Designing a minibinder against a Hemiselmis protein-tyrosine-phosphatase

The site on this protein-tyrosine-phosphatase from Hemiselmis posed a problem of mixed chemistry. Arginines and glutamates lay among aromatic and aliphatic side chains, and much of the surface consisted of loops with backbone groups available for hydrogen bonding. A binder had to cover the nonpolar patches while compensating the polar groups that it cut off from water.

The target sequence was: MSLGQPIDRMEWTYEMRRQMQEILPSVFLGPYGAAKDKEALTAKGVTHVLTVRSTLERRLDPKFPDELKYHIVEVPEGPTENLILYFTECNKCIQQALAEGGKILVHCNAGLSRSAAVVCAYVMESLWIPYTDAIQHVQCRRCCIHISEALLNQLREFEAIYQNRTAAPFRDGWDGKKRAHERDDDGDMVME

The starting design, a minibinder of 90 residues, was: SKELKKILKDLKKGEKKIVAKLKRKGVSEELIERFKNIVNAAADYIKGKAKDFNFDYTFSKLDDIEDDDDIEDALDVVEKALWEFKKLQQ

Folding the sequences together gives this model.
């Protein structure tokens, strides 16, 4: 899988926070200001928009509903936000947009926390990497992100959720027909 | 700590500028107080008095301000302070 090029921190400017950045091929992260900017959306070829907003943030509404496809995820207002309950829905939304040959912007108000966490969750499941690596991947491309401790904890919890859905049973030897020998080599530090 | 004091000073200057603009435009005292509370929360985080700051949750409390540009101007003041703080920590 081809990963986008990280931005050198010497090249990041504060003004770039207003723009969207490509985190994975055809997957963009940015603020509501980017979602309102038709010229920027057109220049990047964005066809789909995933809006992550609280129930109080009605102003974060579709600006070009006749031209772009919108998906709105509304999280109940609360200090923890409980965004983990929506990661799978958001990941499916992103996957569907890409399956249609589209490009998707994922945004919240500032593009710093809520939408950054959603994109991190997508990167985790897509690349099968730990949440810390996913955060670094996103931060190297959109350097201004600031994911709260509560959301960081939810990303850590999400690791187990998608691993349980996508992996064979976790017991050693369950898929022993073809894979047993490879475990030994990879520091199947296991323990056995 | 000179850099930290400058960040907090600039945050306060930006707060005063936005508050004056909001008052001139007739924004309610309640909404202006919510903005001041957001600035205080950001300052507490920068000072280390609070362990966490959730940008989107905090700014959702200003969604009742009618003019989008006023919300974005308020956001810029706090966002700039947090950005400068982040650079200081690197």
């Amino acid at each position: 899988m081809s990963l986008g090029q990280p931005i050198d921190r010497m090249e990041w400017t504060y003004e770039m926070r207003r723009q969207m950045q490509e985190i994975l091929p055809s997957v963009f992260l940015g603020p509501y200001g980017a979602a309102k900017d038709k010229e920027a959306l057109t220049a990047k070829g964005v066809t789909h928009v995933l809006t992550v907003r609280s129930t109080l943030e009605r102003r974060l509404d579709p600006k070009f509903p006749d031209e772009l496809k919108y998906h709105i995820v509304e999280v109940p207002e609360g200090p923890t936000e409980n965004l983990i309950l929506y990661f799978t829905e958001c990941n499916k939304c992103i996957q569907q947009a890409l399956a249609e040959g589209g490009k998707i912007l994922v945004h919240c108000n500032a593009g710093l926390s809520r939408s950054a966490a959603v994109v991190c969750a997508y990167v985790m499941e897509s690349l099968w990497i730990p949440y810390t690596d996913a955060i670094q991947h996103v931060q190297c491309r959109r350097c201004c992100i600031h994911i709260s401790e509560a959301l960081l904890n939810q990303l850590r919890e999400f690791e187990a959720i998608y691993q349980n859905r996508t992996a064979a049973p976790f017991r050693d030897g369950w898929d022993g027909k073809k894979r047993a020998h490879e475990r030994d080599d990879d520091g199947d530090m296991v323990m056995e | 700590s000179k850099e930290l004091k400058k960040i907090l000073k600039d945050l306060k200057k930006g707060e005063k500028k936005i508050v004056a603009k909001l008052k001139r435009k007739g924004v309610s005292e309640e909404l202006i107080e919510r903005f001041k509370n957001i600035v205080n929360a950001a300052a507490d985080y920068i000072k280390g008095k609070a362990k966490d700051f959730n940008f989107d949750y905090t700014f959702s409390k200003l969604d009742d301000i009618e003019d989008d540009d006023d919300i974005e101007d308020a956001l810029d003041v706090v966002e700039k302070a947090l950005w400068e703080f982040k650079k200081l920590q690197q």

All structures were computed, and each effect on binding was a judgment of a predicted interface, not a measurement. Each round applied one or two edits to the running best, which at first was the starting design.

Round 1. The edit D56Y replaced an aspartate in binder helix 3 that had rested against target R114 and hydrogen-bonded to its backbone. Basically, D56Y pushed predicted binding sharply downward, and the starting design stayed. The variant could not be placed reliably on the target, so there were no new contacts to read. A small carboxylate probably suited a backbone amide beside an arginine in a way that a bulky, neutral ring could not.

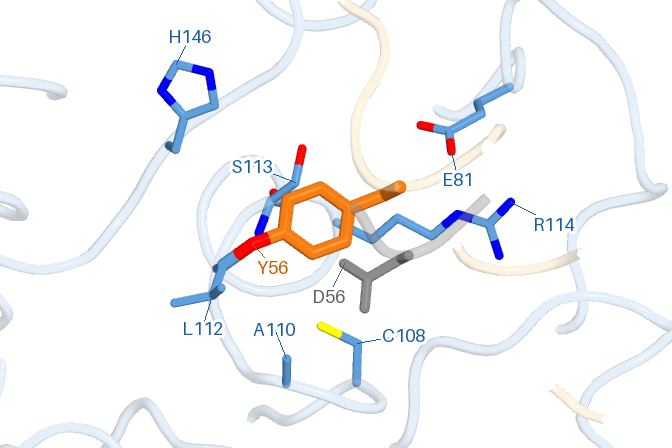
The binder edit D56Y, with the old side chain in gray, the new one in orange, and target residues, including E81, S113 and R114, in blue. Here and below, any dashes link polar atoms that lie close in one sampled model; the text follows the consensus of the predictions, so the two can differ.

Round 2. In binder helix 4, L75I exchanged a leucine lying against target A110 for its isomer. Of the two, the running best and the L75I variant, the better predicted binder was the variant, and the edit was carried forward. Isoleucine touched the same alanine, so the contacts did not explain the gain, although branching nearer the backbone may have given a closer fit.

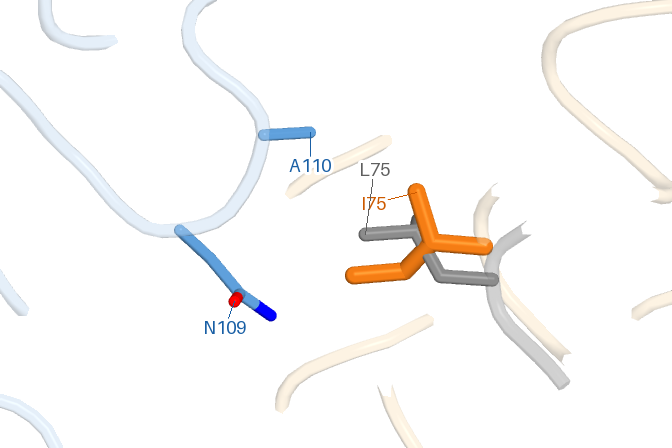
The binder edit L75I beside target N109 and A110.

Round 3. E66K reversed the charge of a binder loop residue that had no lasting contact with the target. The edit was evaluated for its effect on binding, and the computed call was neutral, so it was not kept. The lysine found no steady partner either, which suggested that the position lay too far from the target for its charge to matter much.

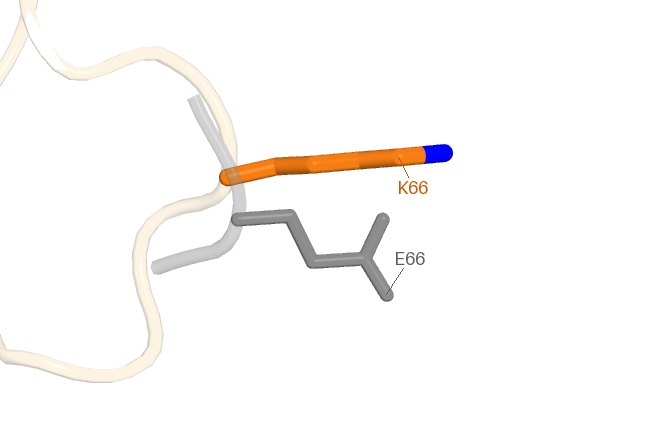
The binder edit E66K, with no target residue near enough to be drawn.

Round 4. F55D put an aspartate in binder helix 3, where a phenylalanine had covered target A110 and L112. Carrying F55D, the binder was predicted to form a far weaker interaction than the running best did, and the edit was dropped. No dependable bound arrangement emerged. The likely reason was that two nonpolar side chains offered nothing to repay the cost of stripping water from a carboxylate.

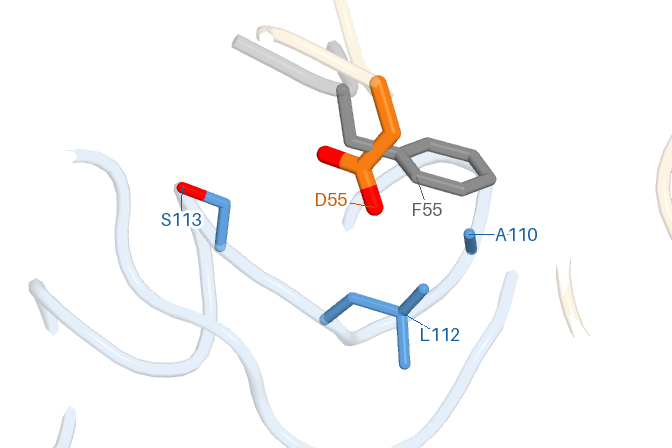
The binder edit F55D with target A110, L112 and S113.

Round 5. E79D and Q90R came together. Binder E79, in helix 4, had formed a salt bridge with target R17 and leaned on target L112, while Q90, at the binder's C-terminus, had only grazed target Q139. The pair probably impaired binding severely, according to the prediction, and was set aside. D79 kept both partners, but R90 sat against the like charge of target R9. Binder F55 also lost target A110, and binder D63 lost a hydrogen bond to the backbone of target R58. Repulsion between the arginines was a plausible cause, though neither edit was tested alone.

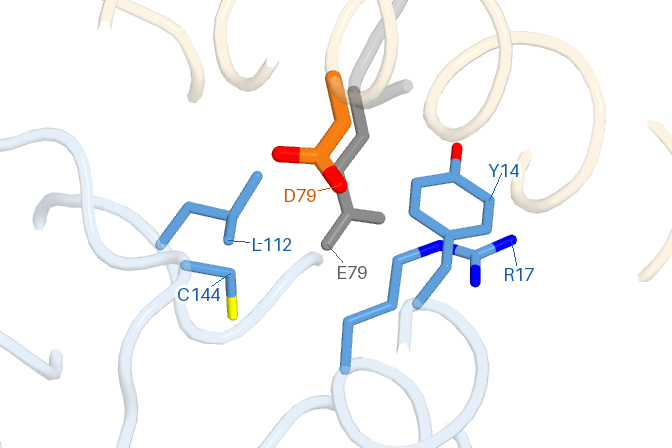
The binder edit E79D among target Y14, R17, L112 and C144.

Round 6. F53E altered a binder loop residue whose backbone had hydrogen-bonded to target H146. Alongside it, Y57F altered a helix 3 tyrosine that had lain across target E77, G78 and P79 and hydrogen-bonded to the first of them. In the computation, these edits drove binding steeply downward, and neither was kept. E53 hardly reached H146, and F57, lacking the hydroxyl, rested on target S54 and E77. Binder D56 gained polar contacts, including a salt bridge with target R114, but binder F55 came off target A110 and L112. Losing that nonpolar patch may have outweighed the gains, whichever edit caused it.

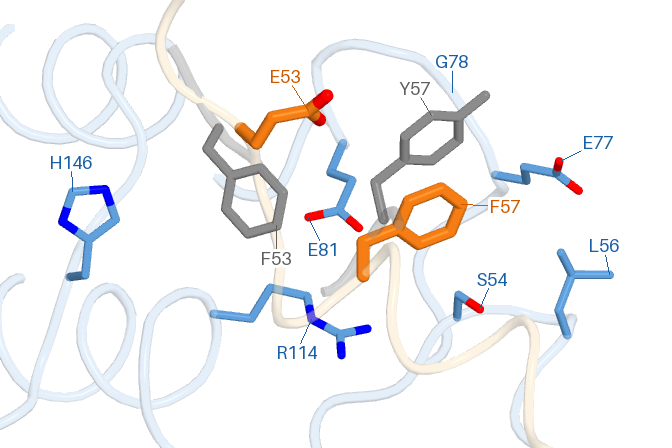
The binder edits Y57F and F53E, with target residues including S54, E77, G78 and H146.

Round 7. N54Y and D76Y introduced two tyrosines. Binder loop residue N54 had hydrogen-bonded to the backbone of target P79. Binder D76, in helix 4, had formed salt bridges with target R17 and R18 and a backbone hydrogen bond to target Y14. Between this variant and the running best, the better modelled binder was by far the running best, which stayed. Y54 lay on P79 and Y76 on Y14 and R17, but the bond to P79 and both salt bridges were gone, as were hydrogen bonds from binder D52 and F53 to target A150 and H146. Ring packing apparently could not replace these polar links.

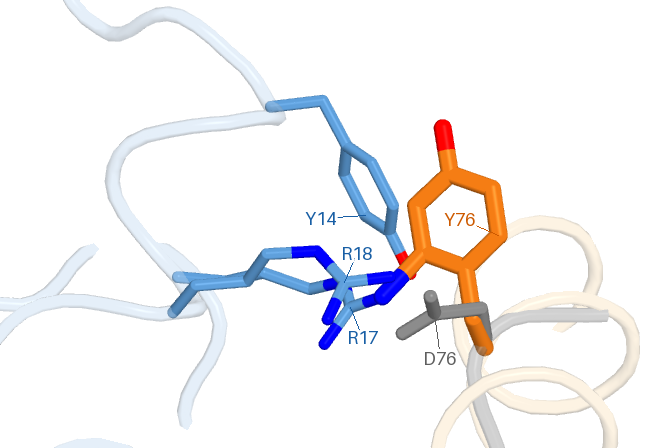
The binder edit D76Y facing target Y14, R17 and R18.

Round 8. W83Y changed a tryptophan in binder helix 4 that had nestled against target W12, C143 and C144. When its effect on binding was computed, the call was favorable, and W83Y joined L75I in the running best. The tyrosine touched target W12, Y14 and C143, while binder D76 gave up its backbone hydrogen bond to Y14. The smaller ring may have fitted more comfortably beside the target's two aromatic residues while still offering a broad, flat face.

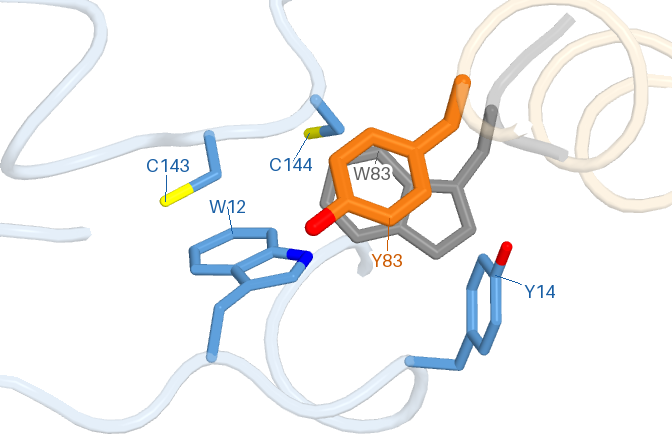
The binder edit W83Y with target W12, Y14, C143 and C144.

Round 9. Y83Q and E84Q changed neighbors in binder helix 4: the tyrosine that touched target W12, Y14 and C143, and a glutamate hydrogen-bonded to that same Y14. With both glutamines, the binder's modelled interaction was much weaker than that of the running best, and the pair was discarded. Q83 touched target C144 and bonded to its backbone but left the aromatic residues, and Q84 had no stable partner. Binder F55 lost target A110, and binder K86 lost its bond to the backbone of target C143. Removing the ring was a likely cost, although it could not be separated from E84Q.

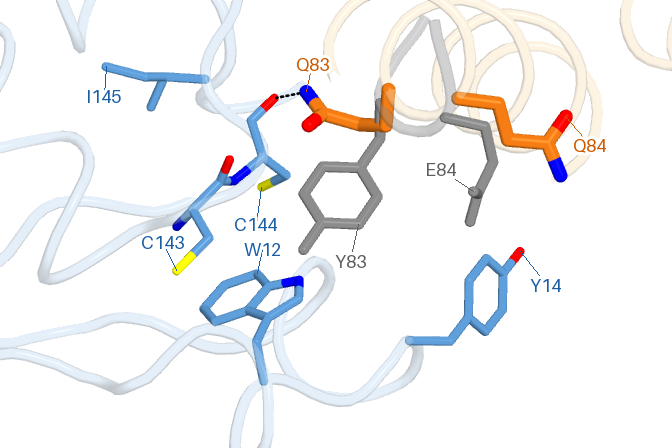
The binder edits Y83Q and E84Q near target W12, Y14, C143, C144 and I145.

Round 10. E66K returned, this time with E79A. Binder E66 still had no steady contact, whereas binder E79 had lain against target R17, L112 and C144 and formed a salt bridge with the arginine. By the prediction, the pair probably improved binding, and both edits were carried forward. K66 remained unengaged, and A79 touched target W12. Binder D76 and K80 now reached W12 too, and binder E72 gained a backbone hydrogen bond to R17. Since E66K alone had been neutral on an earlier design, E79A was the likelier source of the gain. A small, uncharged side chain may have let helix 4 settle against the tryptophan, repaying the lost salt bridge.

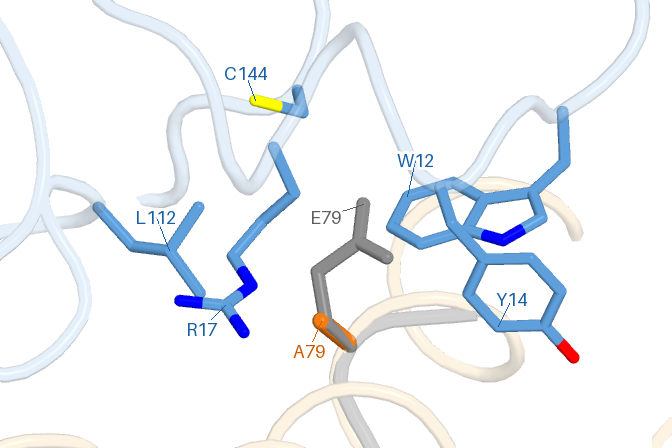
The binder edit E79A among target W12, Y14, R17, L112 and C144.

Round 11. Y57M replaced the binder helix 3 ring lying over target G78 and P79, and E72N replaced the helix 4 glutamate that held target R17 by a salt bridge and a backbone hydrogen bond. Basically, the two pushed expected binding far downward, and the running best stood. M57 shifted to target T80 and E81, and N72 merely brushed target N109. Binder D73 lost its salt bridge with target R18, and binder I75 lost contact with R17. Loosening the hold on these arginines, removing a ring from the glycine and proline surface, or both could have been responsible.

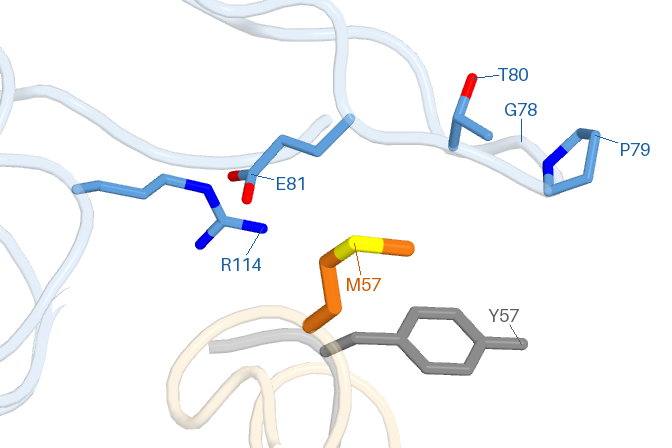
The binder edit Y57M with target G78, P79, T80, E81 and R114.

Round 12. D63E lengthened a binder loop aspartate that had touched target E57 and held target R59 through a salt bridge and a hydrogen bond to its backbone. Of the running best and the D63E variant, neither was predicted to be the better binder, so the aspartate stayed. The glutamate kept those contacts, although its charge came near E57 and binder S60 lost touch with that residue. Either acid seemed able to serve R59.

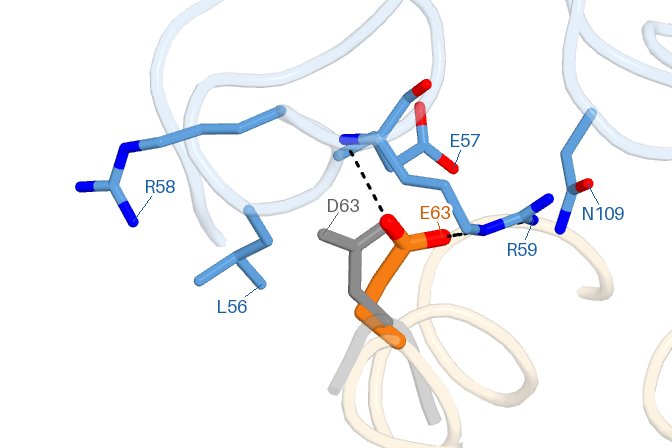
The binder edit D63E beside target L56, E57, R58, R59 and N109.

Round 13. N54D was paired with Y83N. Binder N54 had hydrogen-bonded to the backbone of target P79, and binder Y83 by now lay against target M10, W12, M16 and C143, with a hydrogen bond to the M10 backbone. The pair was evaluated for binding, and the computed call was strongly unfavorable, so it was dropped. D54 sat near the like charge of target E81, N83 made only glancing contacts, and binder D76 and A79 came away from W12. Both charge repulsion and an underfilled nonpolar patch were reasonable explanations.

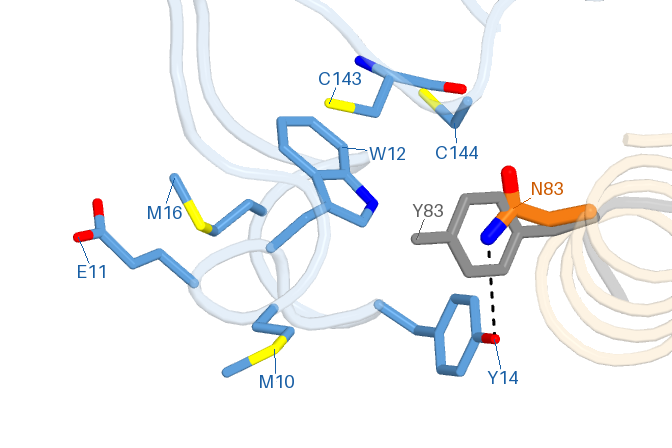
The binder edit Y83N with target residues including M10, W12, M16 and C143.

Round 14. Q90N shortened the binder's last residue, which had only skimmed target D8 and Q139. Carrying Q90N, the binder formed a predicted interaction that roughly matched that of the running best, and the edit was not adopted. The asparagine made an equally faint contact with target I7, so there was probably little to gain or lose between two neutral amides.

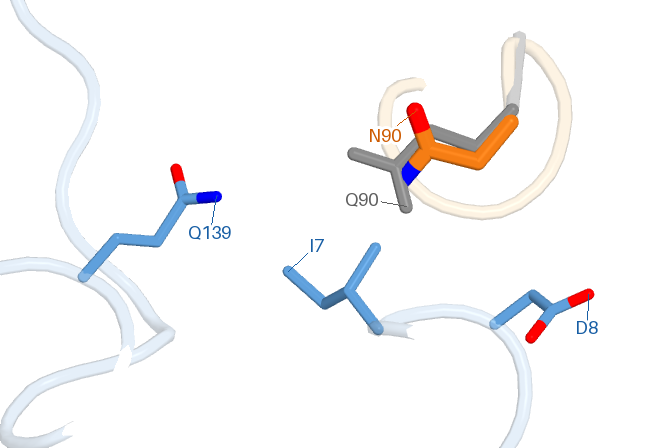
The binder edit Q90N near target I7, D8 and Q139.

Round 15. I71Y and Y83F both fell in binder helix 4, where I71 had leaned on target R59 and Y83 had occupied the patch around target W12 while bonding to the backbone of target M10. The prediction was that they probably impaired binding, and neither was kept. Y71 retained R59 and added a hydrogen bond to target N109. F83 touched target W12, Y14 and C143 but no longer M10 or M16, and binder D76 lost W12 and Y14. The missing hydroxyl may have mattered, though the extra bulk at binder position 71 could also have shifted the helix.

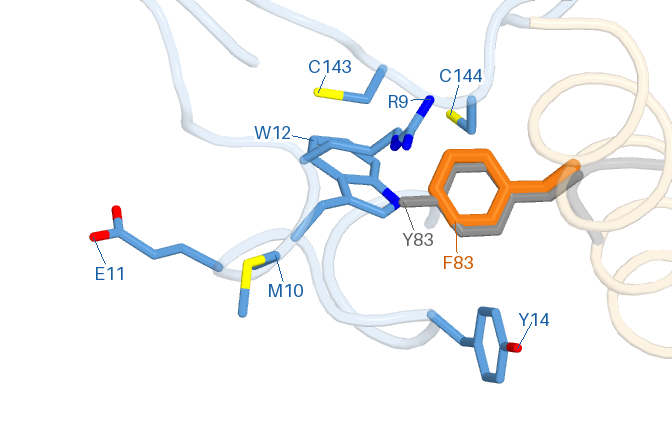
The binder edit Y83F with target residues including M10, W12, Y14 and C143.

Round 16. D56N removed the charge, but kept the size, of the binder aspartate that lay against target R114, bonded to its backbone and sat close to target E81. The edit sent predicted binding a long way downward, and the aspartate was retained. N56 still touched R114 and hydrogen-bonded to target E81 and S113, but the backbone bond was lost. Farther off, binder E72 and D73 lost their salt bridges with target R17 and R18. Together with D56Y, this suggested that the carboxylate itself was needed, despite the acid nearby.

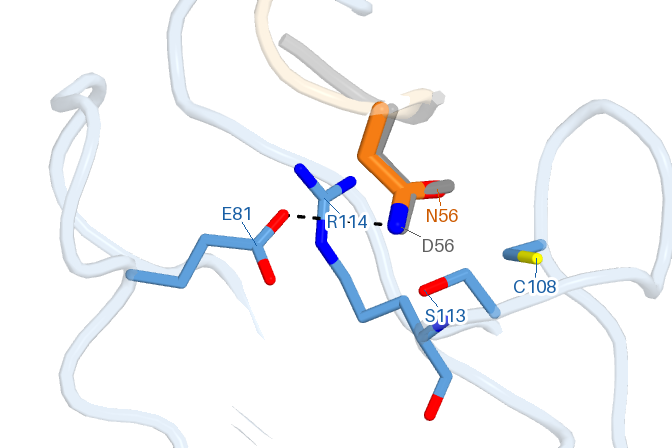
The binder edit D56N among target E81, C108, S113 and R114.

Round 17. E72K reversed the charge of the binder helix 4 glutamate paired with target R17. Of the two designs, the running best was expected to bind far better, and it stayed. K72 lost R17 and scarcely reached target R18, while binder F55, I75 and D76 lost contact with target A110, R17 and W12, respectively. A positive charge facing two arginines probably replaced attraction with repulsion and disturbed the seating of the helix.

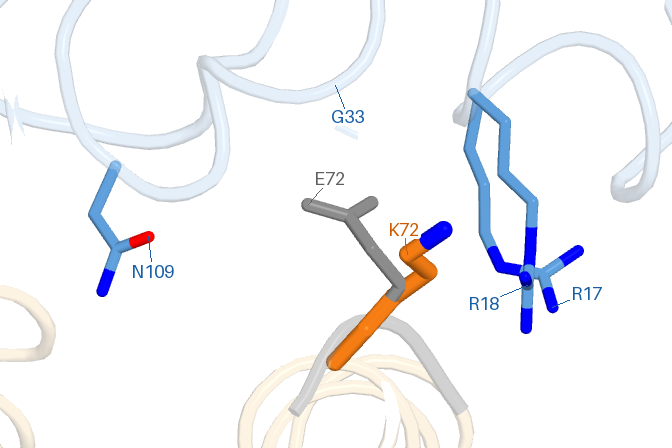
The binder edit E72K with target R17, R18, G33 and N109.

The best design overall came from round 10 and carried E66K, L75I, E79A and W83Y. It was predicted to bind far better than the starting design, and its interface was modelled with confidence.

Its sequence was: SKELKKILKDLKKGEKKIVAKLKRKGVSEELIERFKNIVNAAADYIKGKAKDFNFDYTFSKLDDIKDDDDIEDAIDVVAKALYEFKKLQQ

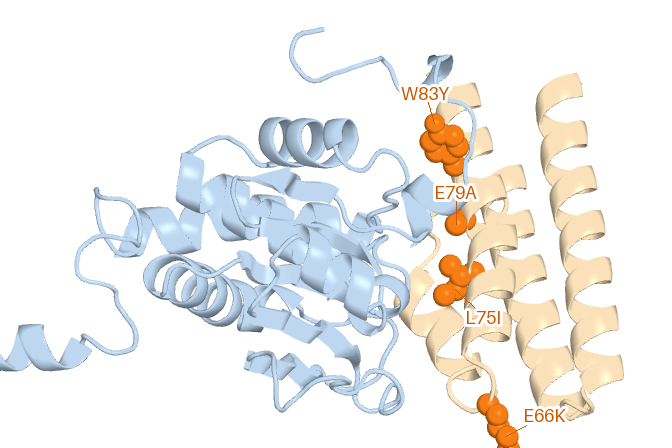
The whole final complex, with the target in pale blue, the binder in pale orange, and the side chains that differ from the start as orange spheres.

The predictions favored a binder that met the target's arginines with acids. Single edits gave the clearest support to an aspartate at binder position 56, against target R114, and a glutamate at 72, against target R17. Either acid served at binder position 63, opposite target R59, and a paired edit was consistent with keeping binder D76 beside target R17 and R18. Not every salt bridge was worth having, however: at binder position 79, the favored design had an alanine against target W12.

For packing, the predictions favored phenylalanine at binder position 55 over target A110 and L112, isoleucine at 75 against target A110, and tyrosine at 83 among target M10, W12, M16 and C143. Binder N54 and Y57 also appeared worth keeping, on the evidence of paired edits alone, while E66K and Q90N made little difference. The changes to avoid were removing the carboxylate at binder position 56, placing an acid at 55 and reversing the charge at 72. Less certainly, the predictions also disfavored small polar side chains at binder position 83 and new like charges beside target R9 or E81.